Engineer: The target is a bacterial beta-ketoacyl synthase-like N-terminal domain-containing protein.

Target sequence: MYNFSMKFYIKDFCYIKSAEEIDVSSIPPLVRRKLSPIDKAALSTMIKVFDNNVEEIVFSSQYGEHTRLDTLIAQYKEAGEVSPAQFSGSVHNYPAGFFTLINKLNIPYYALSAGENSFYAGLVKSVISGKETMFTYADTYNEIKAVSVLISPSGGNPVTLKEVDYENFIEILMQL

Starting minibinder: MEILSKQTFVPPSDPDRIRIVSAQVRIGDDLVQVLLLLDNGEVVQVVVLNLETREFVELTPEEAREIAEEVLR

Predicted complex (target, then binder):
Amino acid sequence: MYNFSMKFYIKDFCYIKSAEEIDVSSIPPLVRRKLSPIDKAALSTMIKVFDNNVEEIVFSSQYGEHTRLDTLIAQYKEAGEVSPAQFSGSVHNYPAGFFTLINKLNIPYYALSAGENSFYAGLVKSVISGKETMFTYADTYNEIKAVSVLISPSGGNPVTLKEVDYENFIEILMQL
Amino acid sequence: MEILSKQTFVPPSDPDRIRIVSAQVRIGDDLVQVLLLLDNGEVVQVVVLNLETREFVELTPEEAREIAEEVLR
Repeated sequence: MYNFSMKFYIKDFCYIKSAEEIDVSSIPPLVRRKLSPIDKAALSTMIKVFDNNVEEIVFSSQYGEHTRLDTLIAQYKEAGEVSPAQFSGSVHNYPAGFFTLINKLNIPYYALSAGENSFYAGLVKSVISGKETMFTYADTYNEIKAVSVLISPSGGNPVTLKEVDYENFIEILMQL
Repeated sequence: MEILSKQTFVPPSDPDRIRIVSAQVRIGDDLVQVLLLLDNGEVVQVVVLNLETREFVELTPEEAREIAEEVLR
């Protein structure tokens, strides 16, 4: 356990450091205006790296759709219930599900959260799948963090990593 | 009923009181998303969405309770 390391390949990646780097201009305007902050951050990185060799999407986040959840909680406290439509729109897998919808993809997508370990948990799930995976991590609580990585069991930049957090992973990507 | 995935979310705006449980569940041939809103540990709302038809599944109070109990087991 203490010496667990992962060997995999990175074919492409995109990360953002600030709101100014978010670019979702390729999404139609009527659809775009309905997106939450985390949707925009995640999708902007997914759009830049996705290719047709991707076999699955893994999305991880600590706080997920927190802005939609805040609205939902306020509605619950005011009225004692929430609309099913708003509730369903606040699911953790929404950025991945939305990406597959607008791109008419029929590939599986997964979402997870593991508190402060959410980035690393998503990375591990993506590597051990043994598939061509687009791994996306994003959080927009307090600061904007978003990265998409095309992870492959073969072909691309070879990487060997032990437990790593988001910040150190971004530093690694900067050296590829 | 087969639970395929389950996650509990702690909203940062009310981390001590509110929990949201989301689960993908197979019921017979149907793949559904189950959403539970918990207030101090009590399930106060259950929403079930059929992921293939994108339609909400109407539940009796008994059906909602049974689904929630199984997801929270």

Analyst: All structures and binding effects here come from computation, not measurement.

Engineer: True or false: in the first round, Ser13Thr weakens the binder's predicted binding.

Analyst: False; it barely shifts. Either side chain at this loop position hydrogen-bonds to the target's Asp70. Threonine's extra methyl also touches the target's Ile73, to no evident benefit, so the starting design remains the baseline.

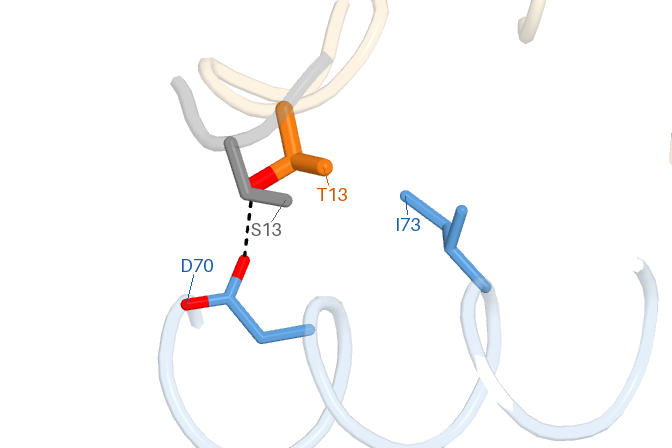
Ser13Thr beside Asp70 and Ile73, with the old side chain gray, the new one orange and target residues blue. The close-ups each come from a single predicted structure, whose polar contacts are dashed; some don't hold up in repeat predictions, and the text doesn't count them.

Engineer: Does Phe9Tyr compromise predicted binding relative to the baseline?

Analyst: No, it's an improvement, and becomes the baseline. In the binder's first strand, phenylalanine rests on the target's His92. Tyrosine instead lies against His66, Leu69 and Ile73 and hydrogen-bonds to Asp70, while the binder's Ser13 loses its bond to that aspartate. A ring with a polar tip probably suits this mix of greasy and polar groups.

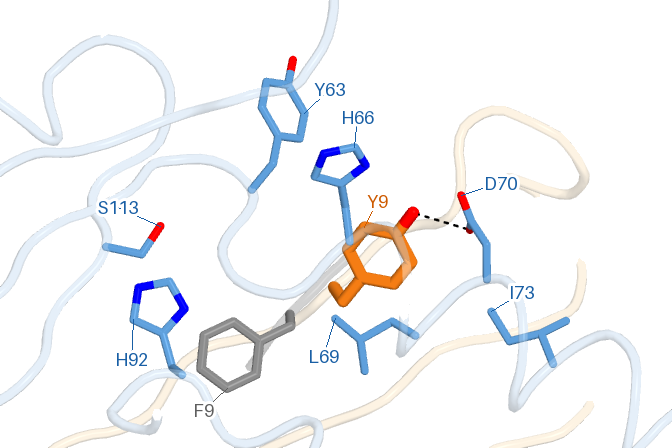
Phe9Tyr with the target's His66, Leu69, Asp70, Ile73 and His92.

Engineer: Is the Gln7Thr variant predicted to be worse at binding than the baseline?

Analyst: No, they're comparable. Both residues, also in the first strand, contact the target's His92, Leu112 and Ser113. Threonine lacks glutamine's hydrogen bond to the Ala111 backbone, but new contacts from the binder's Tyr9 and Pro12 to the target's Tyr63 may compensate. Gln7 stays.

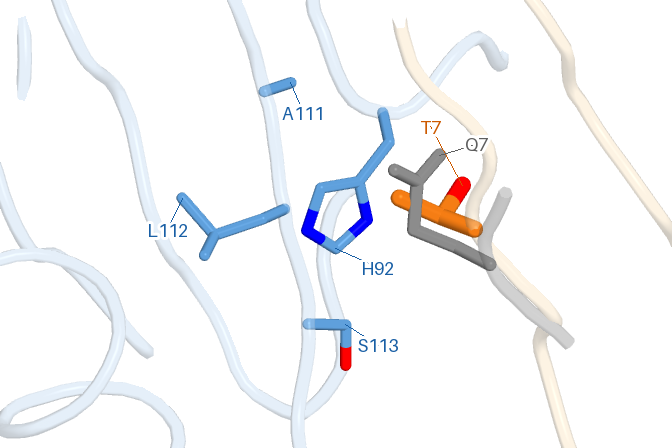
Gln7Thr with the target's His92, Ala111, Leu112 and Ser113.

Engineer: Claim: the Arg54Asn variant and the baseline are expected to bind about equally. True or false?

Analyst: True, about equally. Arginine reaches from a binder loop to the target's Leu101, whereas the shorter asparagine finds no lasting partner. That contact seems to matter little, and the baseline is unchanged.

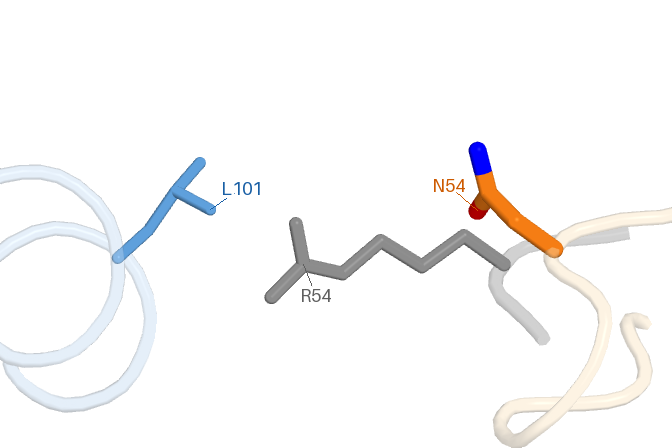
Arg54Asn near the target's Leu101.

Engineer: Is the Leu35Arg variant predicted to bind more tightly than the baseline?

Analyst: No; binding is weaker, so it is dropped. Leucine, in the third strand, covers the target's Phe87, Ser88 and Val91. Arginine still touches Phe87 and hydrogen-bonds to its backbone and to Ser90, but gives up Ser88 and Val91. The binder's Tyr9 also loses the target's Asp70 and Ile73. A long, charged side chain probably fits this largely nonpolar patch poorly.

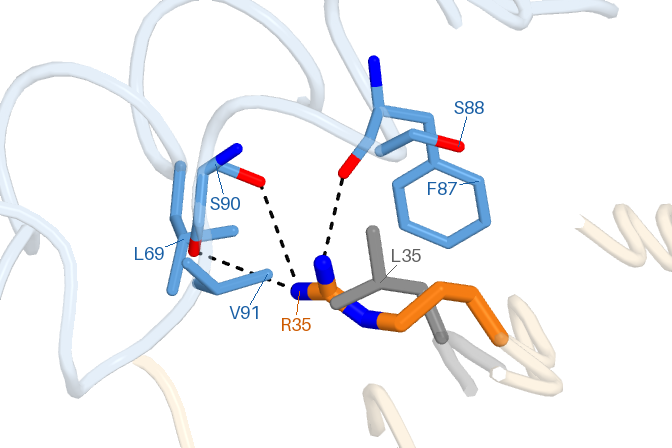
Leu35Arg with the target's Phe87, Ser88, Ser90 and Val91.

Engineer: True or false: Pro11Lys, Pro12Ser and Asp14Leu together weaken predicted binding.

Analyst: True, greatly, and they are discarded. In the baseline, this loop's Pro11 and Pro12 lean on the target's Ile73 and Tyr141 respectively, and Asp14 forms a salt bridge with its Lys77. The variant has no reliable placement on the target. Losing proline rigidity or the charge pairing could be responsible, but the effects can't be separated.

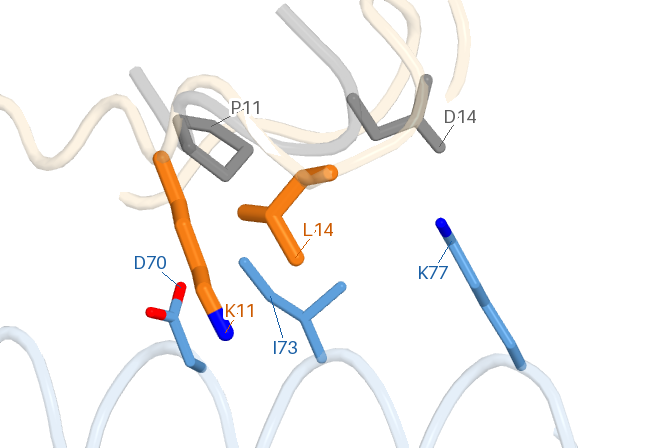
Pro11Lys and Asp14Leu, laid onto the earlier design's pose, near the target's Asp70, Ile73 and Lys77.

Engineer: Do Leu35Asn, Leu38Tyr and Glu58Asp together compromise predicted binding?

Analyst: No, they're a large improvement, and all enter the baseline. Asn35 keeps leucine's contacts with the target's Phe87 and Val91 but not Ser88. Position 38, in the same strand, and position 58, in a loop, make no steady target contact before or after.

The binder shifts, too. Its Ser5 now hydrogen-bonds to the backbone of the target's Tyr109 and touches Tyr110, its Gln7 leaves His92 and settles against Ala111, and its Tyr9 lets go of His66 and Asp70. A better fit along that target strand may explain the gain, though no single mutation can be credited.

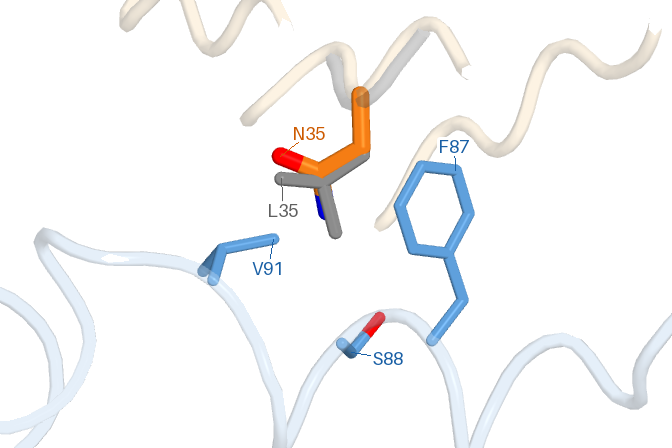
Leu35Asn, with the old binder laid onto the new pose, beside the target's Phe87, Ser88 and Val91.

Engineer: Is the Leu37Asn variant predicted to be worse at binding than the baseline?

Analyst: Yes, far worse, so Leu37 stays. From the third strand, leucine nestles against the target's Tyr76 and Phe87. With asparagine, no dependable bound arrangement emerges. A polar amide is probably a poor substitute for hydrocarbon against those aromatic rings.

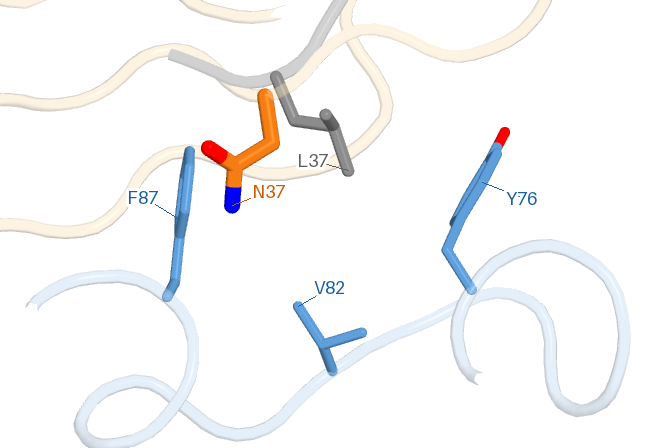
Leu37Asn, laid onto the earlier design's pose, with the target's Tyr76, Val82 and Phe87.

Engineer: Claim: Gln7Thr, made on the current baseline, leaves predicted binding about equal. True or false?

Analyst: False; the variant binds better and becomes the baseline. Threonine gives up glutamine's contact with the target's Tyr110, but still touches Ala111 and this time retains the hydrogen bond to its backbone. The binder's Arg54 also gains a bond to the target's Leu101 backbone. The shifted pose apparently lets a short, strand-favoring residue do the job, so a mutation's value can depend on what precedes it.

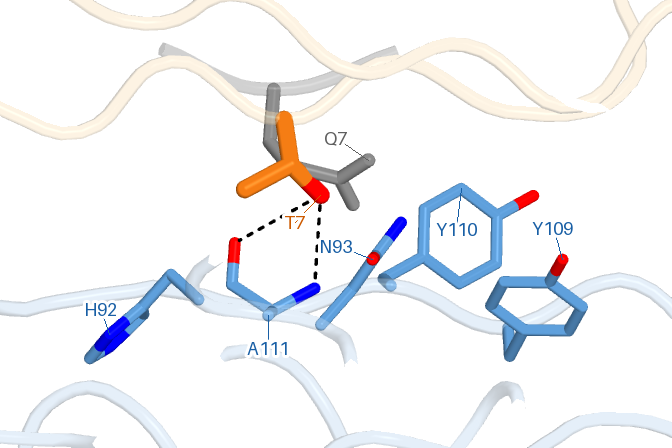
Gln7Thr with the target's Tyr109, Tyr110 and Ala111.

Engineer: With that baseline, is the Arg54Asn variant predicted to bind more tightly?

Analyst: No, binding is essentially unchanged. Asparagine touches the target's Leu101 but lacks arginine's hydrogen bond to its backbone. That bond therefore seems dispensable, and is unlikely to explain the previous round's gain. Arg54 stays.

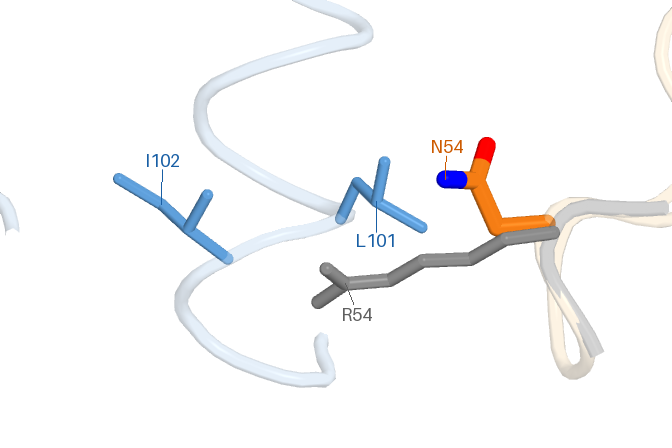
Arg54Asn with the target's Leu101 and Ile102.

Engineer: True or false: Tyr9Gly, Arg17Leu and Val47Leu together weaken predicted binding.

Analyst: True, greatly, and none is kept. The baseline's Tyr9 now hydrogen-bonds to the backbone of the target's Gln62 and Tyr63 and lies against Leu69, His92 and Ser113. Arg17, in a loop, sits by the target's like-charged Lys77, and Val47, in the fourth strand, meets its Pro84 and Phe87. The variant finds no convincing pose. Removing the tyrosine ring is a plausible cause, but the other mutations may contribute.

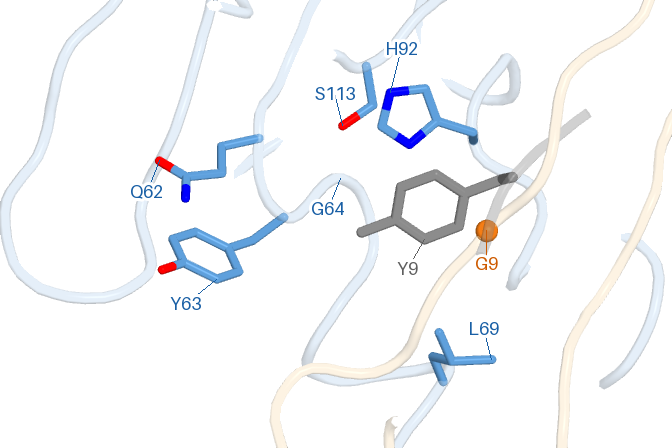
Tyr9Gly with the target's Gln62, Tyr63, Leu69, His92 and Ser113.

Engineer: Does Phe56Leu compromise predicted binding relative to the baseline?

Analyst: Yes, it does, so Phe56 stays. This loop residue's ring spans the target's Pro84, Ala85 and Ser88, while leucine reaches only Pro84. The binder shifts, and its Ser5, Thr7 and Tyr9 lose their bonds to the target's backbone at Tyr109, Ala111 and Gln62. The broad ring may help hold the whole pose in place.

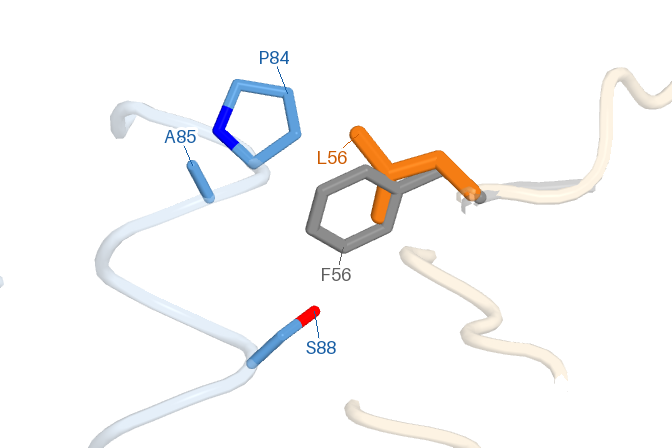
Phe56Leu, with the old binder laid onto the new pose, beside the target's Pro84, Ala85 and Ser88.

Engineer: Is the Thr7Val variant predicted to be worse at binding than the baseline?

Analyst: Yes, far worse, and it is dropped. Valine has nearly threonine's shape, with a methyl replacing the hydroxyl. It loses the bond to the target's Ala111 backbone and rests on His92, Leu112 and Ser113 instead. As the pose shifts, the binder's Ser5 and Tyr9 also lose hydrogen bonds to the target's backbone. A polar group here, which glutamine also offers, appears to help align the first strand.

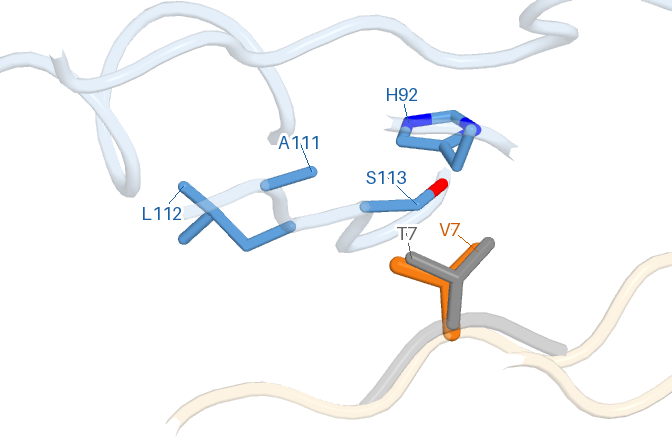
Thr7Val, with the old binder laid onto the new pose, near the target's His92, Ala111, Leu112 and Ser113.

Engineer: Claim: the Gln24Trp variant and the baseline are expected to bind about equally. True or false?

Analyst: False; the variant binds far worse, so Gln24 stays. From the second strand, glutamine hydrogen-bonds to the backbone of the target's Ile107 and Tyr109. Tryptophan keeps only the packing against Tyr109. The binder slips, with its Ser5 and Lys6 bonding to the target's Ala111 in place of Thr7. The bulky ring probably can't replace an amide that both donates and accepts hydrogen bonds.

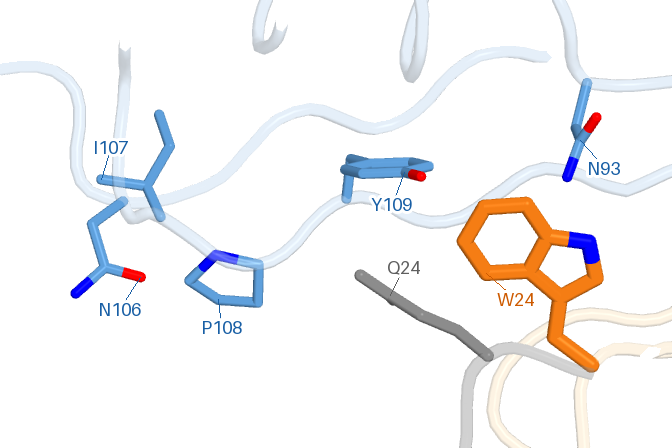
Gln24Trp with the target's Ile107, Pro108 and Tyr109.

Engineer: Is a variant with Val10Ile, Val32Tyr and Arg54Asn predicted to bind more tightly than the baseline?

Analyst: No, binding is essentially unchanged, and the baseline stands. Position 10, in a loop, and position 32, in the third strand, have no lasting target contact either way. Asn54 only grazes the target's Leu101, consistent with arginine's contacts there being optional.

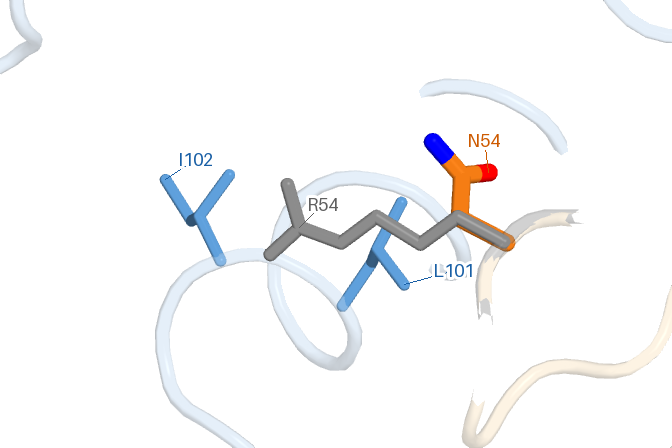
Arg54Asn near the target's Leu101 and Ile102.

Engineer: True or false: Arg17Trp weakens predicted binding.

Analyst: False; it barely shifts, and Arg17 stays. Tryptophan removes the positive charge beside the target's Lys77, but also loses arginine's packing there and makes no steady contact of its own. Either the effects cancel or both are small.

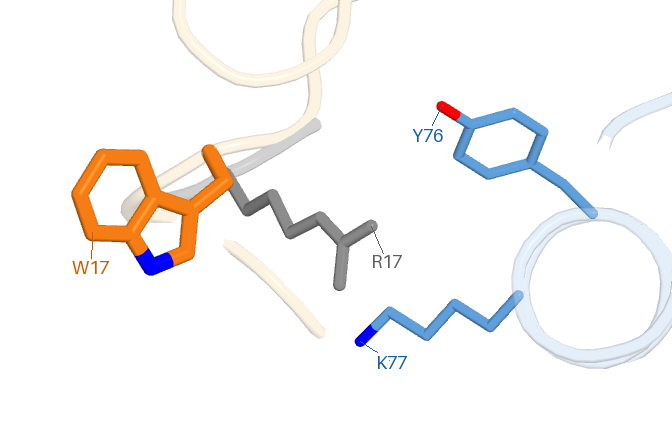
Arg17Trp near the target's Tyr76 and Lys77.

Engineer: Does Asn35Tyr compromise predicted binding relative to the baseline?

Analyst: Yes, it compromises it, so it isn't kept. Tyrosine adds the target's Ser88 to asparagine's contacts with Phe87 and Val91. The binder's Ile20 and Ser22 also reach Val91, and Ser22 bonds to the target's Asn93. These gains don't explain the decline, though the ring may be too bulky for the site.

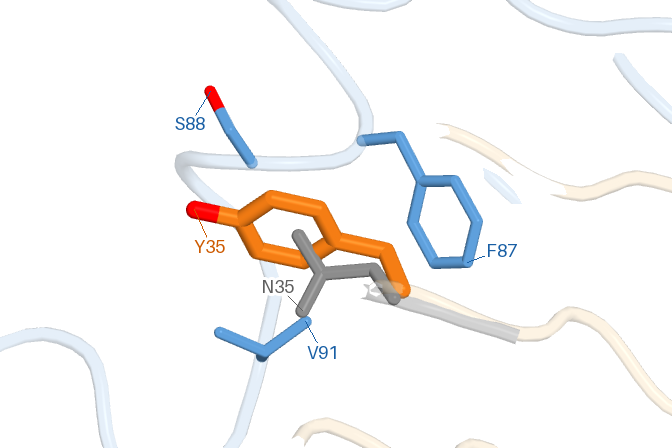
Asn35Tyr with the target's Phe87, Ser88 and Val91.

Engineer: Is the Asn35Ser variant predicted to be worse at binding than the baseline?

Analyst: Yes, far worse, and it is discarded. Serine touches the target's Phe87 but loses Val91. The binder shifts, and its Ser5, Thr7 and Tyr9 lose their bonds to the target's backbone at Tyr109, Ala111 and Gln62. Together with the arginine and tyrosine results, this suggests position 35 needs a medium-sized side chain.

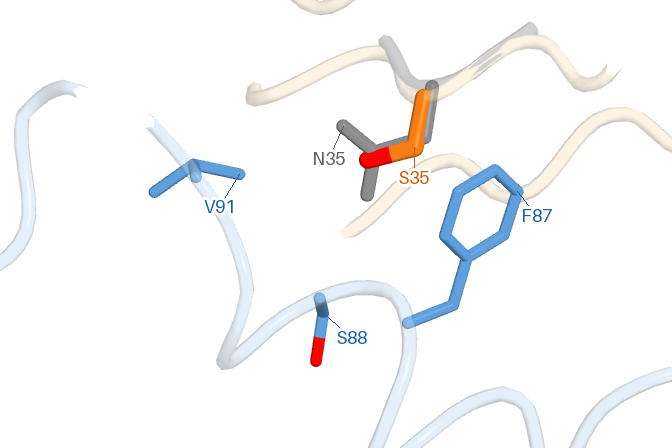
Asn35Ser, with the old binder laid onto the new pose, beside the target's Phe87, Ser88 and Val91.

Engineer: Which design is best overall?

Analyst: The one carrying Gln7Thr, Phe9Tyr, Leu35Asn, Leu38Tyr and Glu58Asp. It is predicted to bind far better than the start, with a confidently modelled interface.

Final sequence: MEILSKTTYVPPSDPDRIRIVSAQVRIGDDLVQVNLLYDNGEVVQVVVLNLETREFVDLTPEEAREIAEEVLR

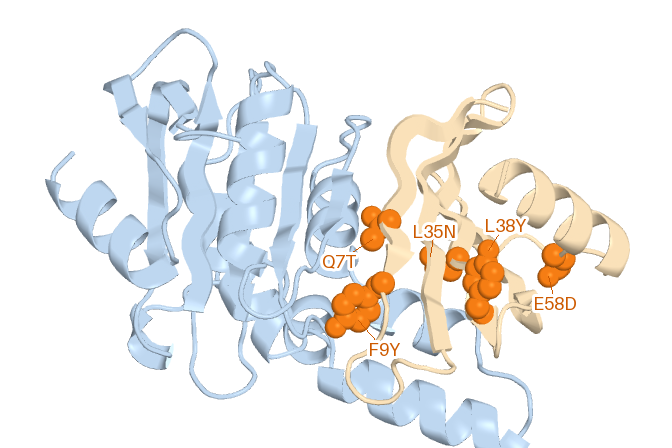
The final complex, with the target pale blue, the binder pale orange and side chains that differ from the start shown as orange spheres.

Engineer: What does this target want from a binder?

Analyst: The predictions favor polar groups placed to meet its backbone: the binder's Ser5, Thr7 and Gln24 along the target's Ile107 to Ala111, and Tyr9 at Gln62 and Tyr63. They favor hydrophobic cover nearby, with the binder's Leu37 against the target's Tyr76 and Phe87, and the Phe56 ring across Pro84, Ala85 and Ser88. Binder position 35 does best with a medium-sized residue, asparagine in the best design, reaching the target's Phe87 and Val91.

The binder's Pro11, Pro12, Asp14 and Val47 are prudent to keep, although they were only changed in groups. Its positions 13, 17 and 54 tolerate the single substitutions tried. The predictions argue against nonpolar replacements at 7 or 24, a polar residue at 37, a smaller one at 56, and very small or large ones at 35. Extra contacts alone don't ensure better predicted binding.